Designing an antibody Fv against the YibN rhodanese domain

The target is the rhodanese domain of the uncharacterized Escherichia coli protein YibN.

Target sequence: NKEDAVVVDLRQRDDFRKGHIAGSINLLPSEIKANNVGELEKHKDKPVIVVDGSGMQCQEPANALTKAGFAQVFVLKEGVAGWAGENLPLVRGK

Starting Fv sequence: VH: QVQLVQSGAEVKKPGASVKVSCKASGYTFTKYYMNWVRQAPGQGLEWMGEIDPEDGETYYDEKFQGRVTMTRDTSISTAYMELSRLRSDDTAVYYCARISDLIFGPFEYWGQGTTVTVSS VL: DIQMTQSPSFLSASVGDRVTITCRASQSVSIFVAWYQQKPEKAPKRLIYKASNLQSGVPSRFSGSGSGTEFTLTISSLQPEDFATYYCQQEFFSPETFGQGTKLEIK

Folding the sequences together gives this model.
Amino acid sequence: NKEDAVVVDLRQRDDFRKGHIAGSINLLPSEIKANNVGELEKHKDKPVIVVDGSGMQCQEPANALTKAGFAQVFVLKEGVAGWAGENLPLVRGK
Amino acid sequence: QVQLVQSGAEVKKPGASVKVSCKASGYTFTKYYMNWVRQAPGQGLEWMGEIDPEDGETYYDEKFQGRVTMTRDTSISTAYMELSRLRSDDTAVYYCARISDLIFGPFEYWGQGTTVTVSS
Amino acid sequence: DIQMTQSPSFLSASVGDRVTITCRASQSVSIFVAWYQQKPEKAPKRLIYKASNLQSGVPSRFSGSGSGTEFTLTISSLQPEDFATYYCQQEFFSPETFGQGTKLEIK
Repeated sequence: NKEDAVVVDLRQRDDFRKGHIAGSINLLPSEIKANNVGELEKHKDKPVIVVDGSGMQCQEPANALTKAGFAQVFVLKEGVAGWAGENLPLVRGK
Repeated sequence: QVQLVQSGAEVKKPGASVKVSCKASGYTFTKYYMNWVRQAPGQGLEWMGEIDPEDGETYYDEKFQGRVTMTRDTSISTAYMELSRLRSDDTAVYYCARISDLIFGPFEYWGQGTTVTVSS
Repeated sequence: DIQMTQSPSFLSASVGDRVTITCRASQSVSIFVAWYQQKPEKAPKRLIYKASNLQSGVPSRFSGSGSGTEFTLTISSLQPEDFATYYCQQEFFSPETFGQGTKLEIK
């Protein structure tokens, strides 16, 4: 977890609602592929940490963000499952 | 001392509606999602949906969409589930259930159940 | 939705027996499976969360294991009060889904 990093959560909306890392932006892989990144656009100069459920499917979306001009893109190993498995904080909701 | 106390048994005719209440105590009502789960006689558990008591936002299983309405009254710490256009196969015990303190550790606390019988 | 399939559906056993109930998920749910015990006319009671963590107040003869798609609940020495129906539930994906149940009866 880096200070001032932006977390992008790739999971479906209903899974995001169930529990996510506080402050995460929910973006589907299809939205990233289509270069429809919403509020994330303002953070191209910040570190971006990409998460999914288990850390297995983040590489393609992470590569797409790099190509879109995001300077520092990282993947969270083991995703939300790993985070939750270590009892690290999550929030519910939007 | 979390407690969830549900309203009493109901007998309904097909086509009617039923509204089951679930009064919460022992915790901050608006802090935790409330879920509804039903169980037909001799059958397993079936999740129906959930409500965020803070803002009233609801999420329903597709199977119940259009027939179920979940609400709450924060002034009395009570959640409600209403099921309309009842059919005989809606005969079941209906439970409210609260998630645990762990995000991925659901349904630590359950109400006692409300039996709803739908018969012609 | 994630399908949870329990096996066996019905189990007849004697006091003192070791029993094992399995639960298979239609896709990986990591460690996020809970196990519930339900006695007739009572609400379910959570026994195990995160696959292997014992709920406070649950006897140590109960244990859970597994990750990914296959999970096991074990009762090491069956007691009279353990005759009940047991359910698994995945906790990682929305909607939460339950196995069909395993009814454990006295032989």

Every structure and binding outcome described here is computed rather than measured.

The first mutant combines heavy-chain Tyr59Trp with light-chain Phe32Met (numbering runs sequentially along each chain). Tyr59 lies against target Arg17, and Phe32 covers target Ala81 and Ala84. This is a much poorer predicted binder than the parent sequence, meaning the best design so far, which only an improved mutant replaces. Its placement on the target is too uncertain to show which swap is responsible.

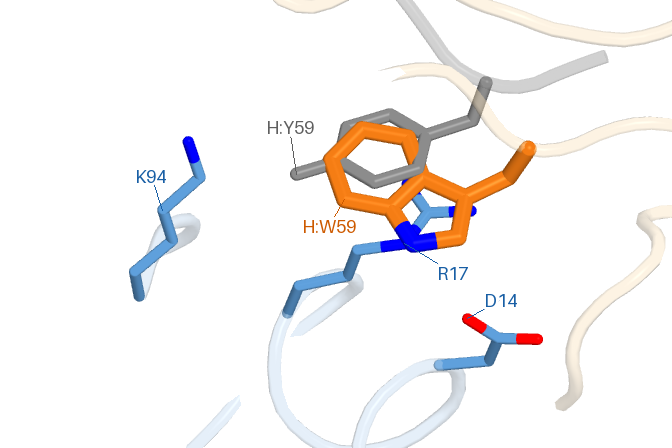
Heavy-chain Tyr59Trp near target Asp14, Arg17 and Lys94, with the old side chain gray, the new one orange and target residues blue. Throughout, dashed lines are the polar contacts of just the one model drawn; the discussion ignores those that don't recur across predictions.

Next, heavy-chain Glu50Tyr accompanies light-chain Lys50Ile. The glutamate forms salt bridges with target Arg17 and Arg92, while the lysine hydrogen-bonds to target Asn87. A far poorer predicted binder results, with no reliable structure for the complex. Tyrosine lacks the charge and isoleucine the donor group that these interactions need, so either could be costly.

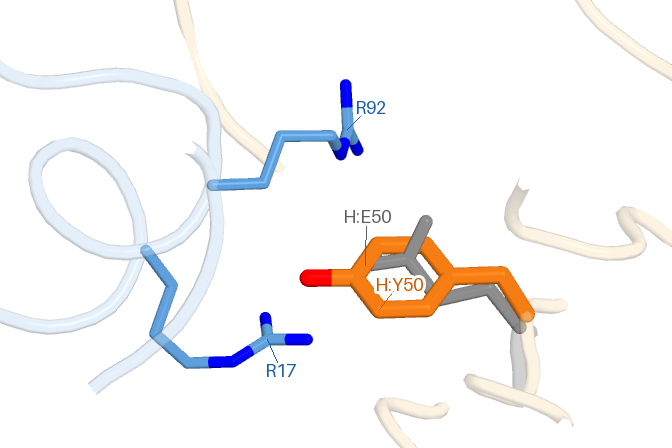
Heavy-chain Glu50Tyr laid onto the parent pose, with target Arg17 and Arg92.

Heavy-chain Phe104Tyr is paired with light-chain Pro95Ser. Phe104 nestles among target Lys18, Val80, Ala84 and Leu90, whereas Pro95 has no consistent target contact. The mutant is a much poorer predicted binder, and its docking is unresolved. Burying a hydroxyl on a largely nonpolar patch may be expensive, though losing proline could also loosen the light-chain loop.

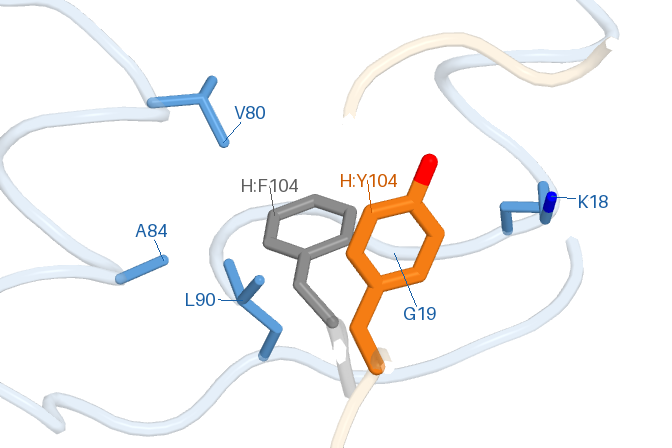
Heavy-chain Phe104Tyr among target Lys18, Gly19, Val80, Ala84 and Leu90.

Heavy-chain Tyr33Phe trims a ring resting on target Arg92, and light-chain Glu96Gln neutralizes the salt-bridge partner of target Lys18. Together they make a poorer predicted binder. The new contacts cannot be read reliably, but both swaps roughly preserve shape, suggesting that the hydroxyl, the charge or both matter.

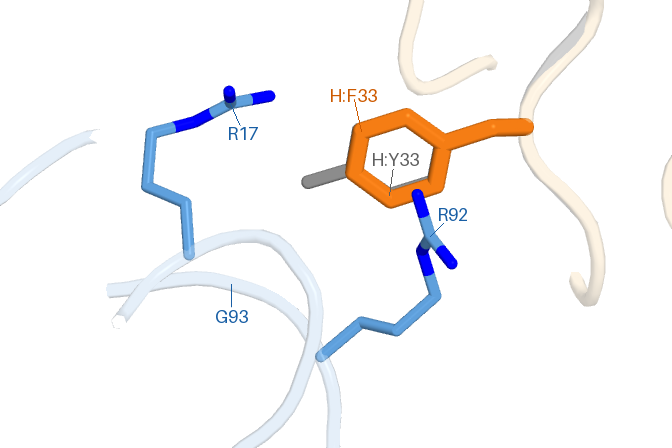
Heavy-chain Tyr33Phe laid onto the parent pose, with target Arg17, Arg92 and Gly93.

Heavy-chain Tyr59Gln and light-chain Lys50Ser replace the ring beside target Arg17 and the hydrogen-bond donor to target Asn87. The mutant comes out a poorer predicted binder, without a well-defined position on the target. Glutamine offers less flat surface, and serine may be too short to reach.

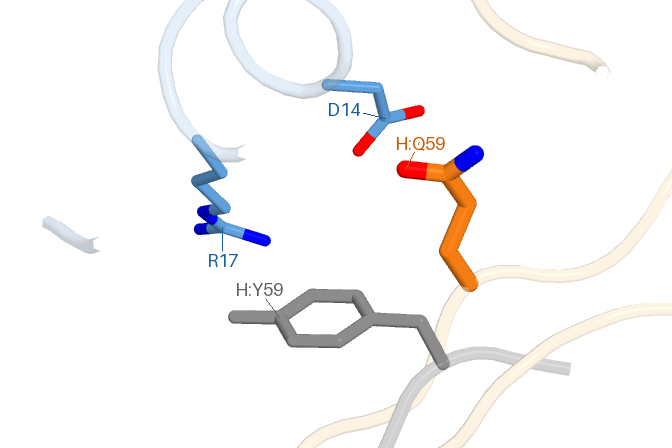
Heavy-chain Tyr59Gln beside target Asp14 and Arg17.

Heavy-chain Phe104Tyr returns, now with heavy-chain Asp101Glu. Phe104 occupies the patch around target Leu90, while Asp101 has no regular target partner. This combination is a far poorer predicted binder and cannot be placed with confidence. The shared tyrosine becomes the likelier culprit, although it is never tested alone.

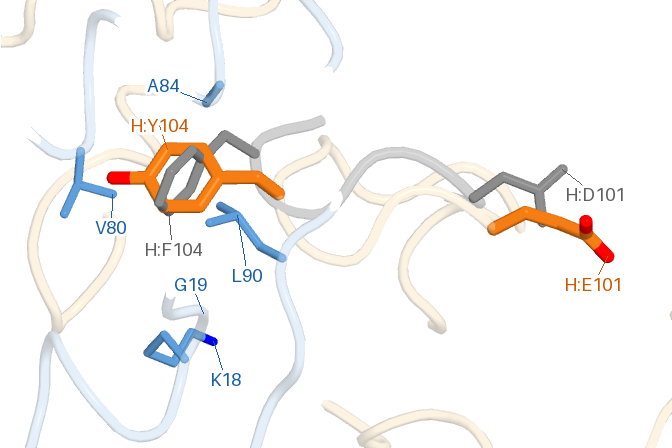
Heavy-chain Phe104Tyr and Asp101Glu, with target Lys18, Gly19, Val80, Ala84 and Leu90.

Heavy-chain Ile99Tyr comes with light-chain Phe92Trp. Ile99 touches target Arg92, and Phe92 meets target Gly53 and Ala81. The result is a better predicted binder, and both swaps enter the parent sequence. The Fv shifts, with Tyr99 meeting target Lys18 and Trp92 extending to target Val80. The backbones of heavy-chain Thr30 and Lys31 now hydrogen-bond to target Arg92, which loses contact with heavy-chain Glu50 and Ile103. The larger rings may fill the interface better, but their effects cannot be separated.

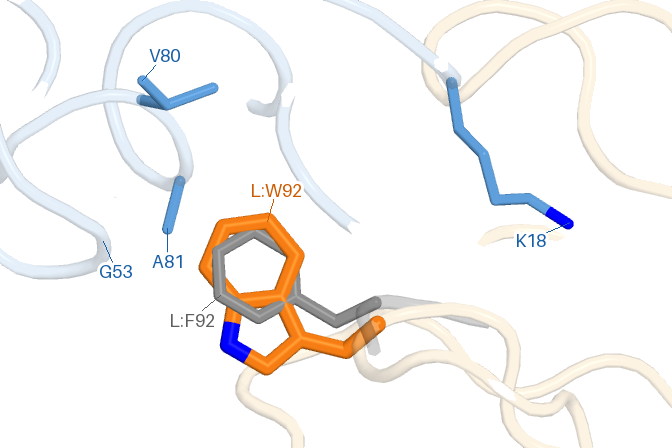
Light-chain Phe92Trp with target Lys18, Gly53, Val80 and Ala81.

The following mutant carries light-chain Lys50His and Phe93Tyr. Lys50 hydrogen-bonds to target Asn87 and the backbone of target Ala84, while Phe93 only grazes target Asp15. It is a much poorer predicted binder, with no trustworthy binding geometry. Histidine, shorter and usually neutral, may be unable to reproduce the lysine's bonds.

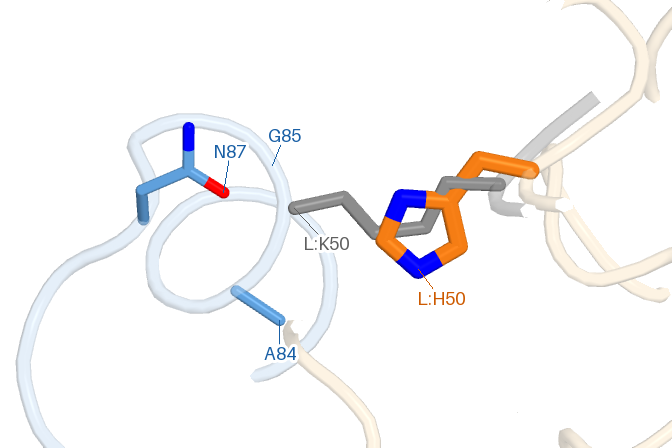
Light-chain Lys50His near target Ala84, Gly85 and Asn87.

Heavy-chain Ile103Leu is tried with the light-chain reversion Trp92Phe. Ile103 contacts target Ala84, Asn87 and Leu90, and Trp92 spans target Gly53, Val80 and Ala81. The pair yields a poorer predicted binder. Leu103 adds target Leu88 and Pro89, but Phe92 gives up Val80, and target Arg92 loses its bonds to heavy-chain Thr30 and Asp52. This is consistent with a useful role for tryptophan's reach.

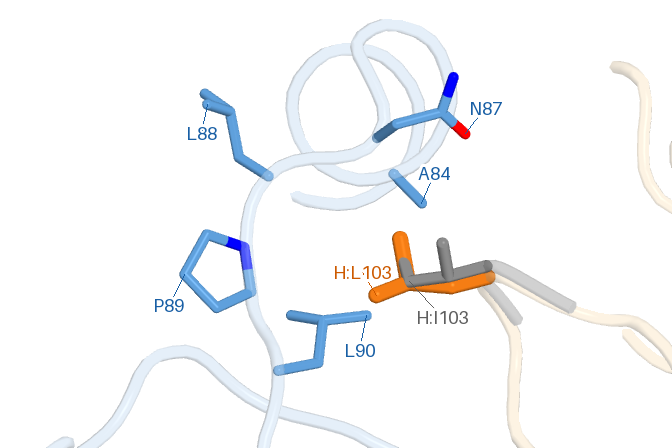
Heavy-chain Ile103Leu with target Ala84, Asn87, Leu88, Pro89 and Leu90.

Light-chain Ser30Glu and Phe93Tyr alter residues that merely brush target Ala81 and Asp15, respectively. A better predicted binder emerges, and both swaps are kept. Glu30 settles against Ala81, while Tyr93 stays marginal, so the contacts explain little. Since Tyr93 is tolerated here, light-chain Lys50His probably caused the earlier loss.

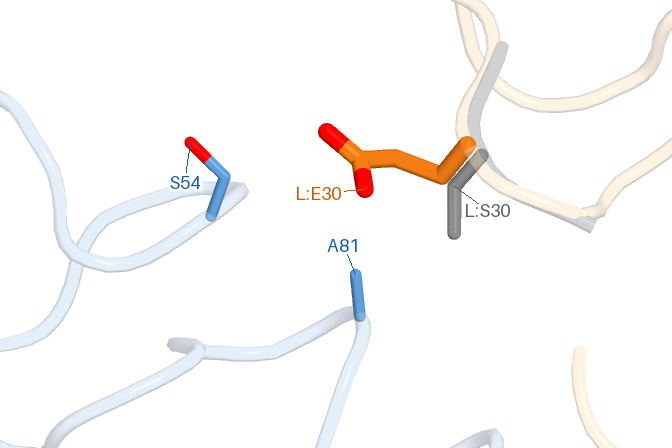
Light-chain Ser30Glu beside target Ser54 and Ala81.

Heavy-chain Ile103Phe is combined with light-chain Ser94Phe. Ile103 sits against target Asn87 and Leu90, and Ser94 hydrogen-bonds to target Asp14 and Asp15. They give a far poorer predicted binder whose interface is undetermined. Either bulky ring could crowd its site, and Phe94 lacks the hydroxyl that bonds to the Asp14 backbone.

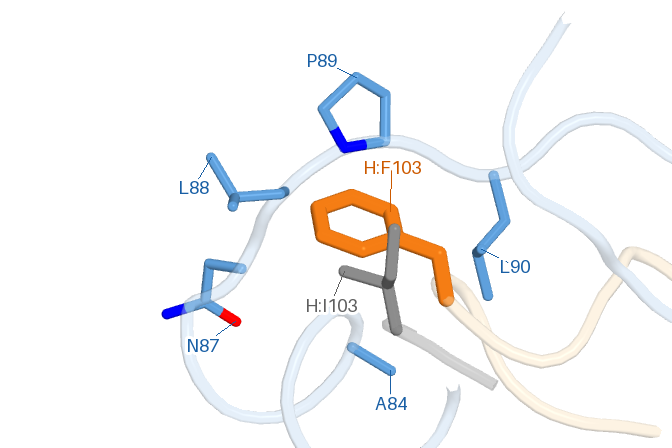
Heavy-chain Ile103Phe with target Ala84, Asn87, Leu88, Pro89 and Leu90.

Next come heavy-chain Tyr33Trp and Gly105Thr. Tyr33 touches target Arg17, Lys18 and Arg92 and hydrogen-bonds to the target backbone at Arg17 and Gly93; Gly105 has no lasting target contact. This mutant is a better predicted binder and becomes the parent sequence. Trp33 lies on Arg92 and Gly93, and Arg92 gains a salt bridge to heavy-chain Glu50 and a hydrogen bond to heavy-chain Tyr99. The broad indole may help position that arginine, though Thr105, still without a steady contact, could act through loop shape.

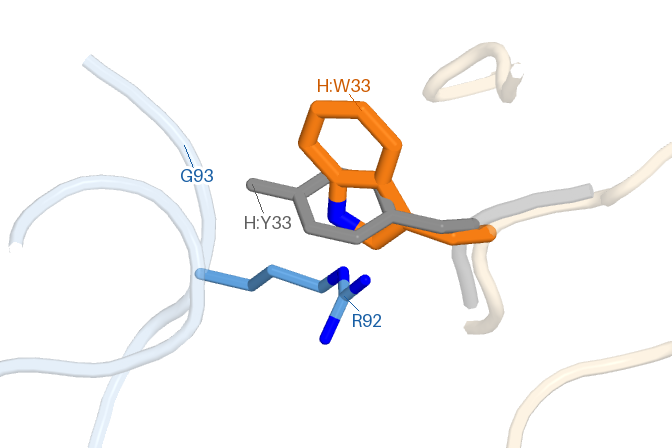
Heavy-chain Tyr33Trp with target Arg92 and Gly93, the old binder laid onto the new pose.

Light-chain Glu30His and Glu96Trp replace a neighbor of target Ala81 and an acid bridging target Lys18 and Arg92. The outcome is a much poorer predicted binder. His30 keeps Ala81 and adds target Ser54, while Trp96 simply leans on Lys18. Lost charge pairing is the likely cost, even though heavy-chain Glu50 picks up Lys18.

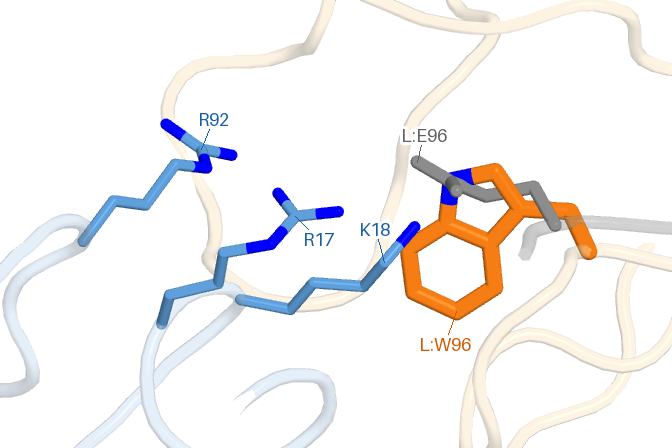
Light-chain Glu96Trp near target Arg17, Lys18 and Arg92.

Heavy-chain Tyr99Glu changes a ring that contacts and hydrogen-bonds to target Arg92, while light-chain Trp92Ile changes the cover over target Gly53, Val80 and Ala81. This makes a far poorer predicted binder. Glu99 forms a salt bridge with Arg92, but Ile92 retains only Ala81. A new charge pair apparently cannot repay the lost aromatic surface.

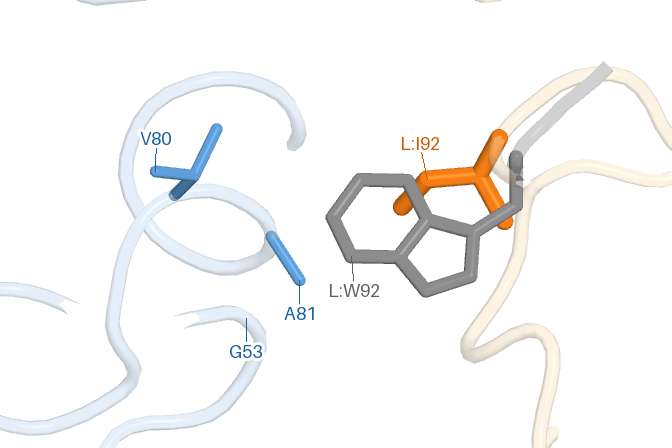
Light-chain Trp92Ile with target Gly53, Val80 and Ala81.

Heavy-chain Leu102Arg and light-chain Tyr93Arg affect residues now resting against target Asn87 and Asp15, respectively. The mutant is a poorer predicted binder. Arg93 gains a salt bridge to Asp15, while Arg102 hardly reaches Asn87. Weaker packing, or extra positive charge facing an already basic site, may outweigh the bridge.

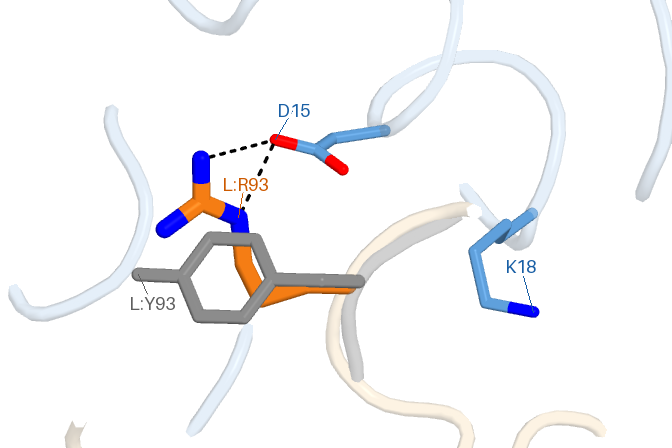
Light-chain Tyr93Arg beside target Asp15 and Lys18.

Heavy-chain Trp33Tyr and Tyr99Ser alter the rings that meet target Arg92, with Trp33 also covering target Gly93. A poorer predicted binder follows. Tyr33 keeps only Arg92, Ser99 scarcely meets it, and light-chain Glu96 loses its bridge to it. Large rings here seem to hold the arginine where acids can reach it.

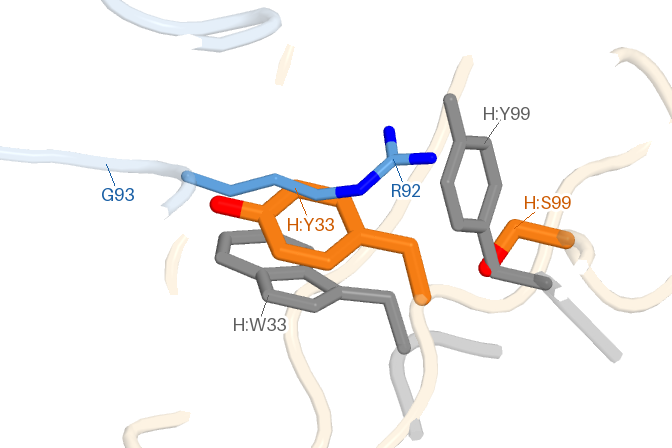
Heavy-chain Trp33Tyr and Tyr99Ser with target Arg92 and Gly93.

Heavy-chain Tyr59Gln now joins light-chain Glu96Tyr. Tyr59 lies along target Arg17 and bonds to the backbone of target Lys94; Glu96 pairs with target Lys18 and Arg92. The mutant proves a much poorer predicted binder. Gln59 hydrogen-bonds to target Asp14 and Arg17, but Tyr96 only rests against Lys18, which also loses its bridge to light-chain Glu91. Every replacement of Glu96 accompanies a decline, suggesting that its charge matters.

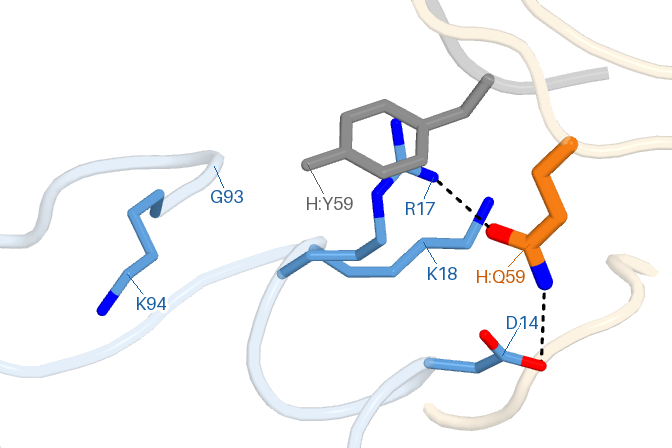
Heavy-chain Tyr59Gln with target Asp14, Arg17, Lys18, Gly93 and Lys94.

Heavy-chain Glu50Asp shortens the acid bridging target Arg17 and Arg92, and heavy-chain Tyr99Arg replaces a ring bonded to Arg92. Together they produce a poorer predicted binder. Asp50 reaches only Arg17, and Arg99 sits close to the positive charges of target Lys18 and Arg92. Both lost reach and repulsion plausibly contribute.

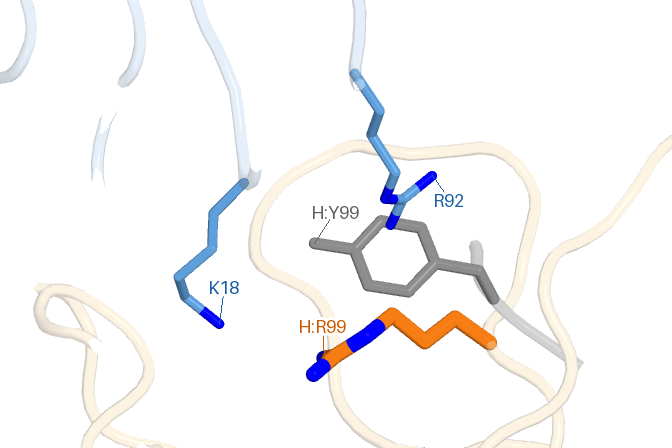
Heavy-chain Tyr99Arg near target Lys18 and Arg92.

The best design carries heavy-chain Tyr33Trp, Ile99Tyr and Gly105Thr with light-chain Ser30Glu, Phe92Trp and Phe93Tyr. It is a far better predicted binder than the starting Fv, and its interface is modelled with moderate confidence.

Final Fv sequence: VH: QVQLVQSGAEVKKPGASVKVSCKASGYTFTKYWMNWVRQAPGQGLEWMGEIDPEDGETYYDEKFQGRVTMTRDTSISTAYMELSRLRSDDTAVYYCARYSDLIFTPFEYWGQGTTVTVSS VL: DIQMTQSPSFLSASVGDRVTITCRASQSVEIFVAWYQQKPEKAPKRLIYKASNLQSGVPSRFSGSGSGTEFTLTISSLQPEDFATYYCQQEWYSPETFGQGTKLEIK

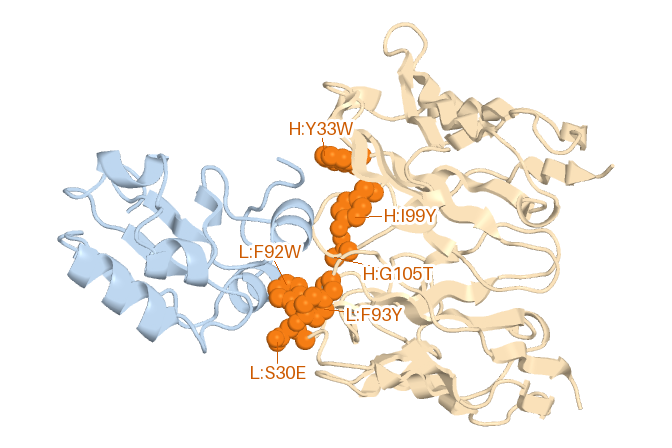
The whole final complex, with the target pale blue, the binder pale orange and side chains that differ from the start as orange spheres.

The predictions favor surrounding target Arg17, Lys18 and Arg92 with acids and aromatic rings. Glutamates at heavy-chain 50 and light-chain 91 and 96 supply the salt bridges, while heavy-chain Trp33, Tyr59 and Tyr99 give the arginines broad surfaces to lie against.

The nonpolar patch of target Val80, Ala81, Ala84 and Leu90 appears best served by heavy-chain Ile103 and Phe104 and light-chain Phe32 and Trp92. At the edges, the models favor a long donor, light-chain Lys50, beside target Asn87, and a small polar residue, light-chain Ser94, beside target Asp14 and Asp15.

Because the swaps come in pairs, these individual preferences remain inferences. The predictions argue against neutralizing or shortening the central glutamates, shrinking the large rings, adding positive charge near the basic cluster, putting a hydroxyl on heavy-chain Phe104, or crowding light-chain position 94.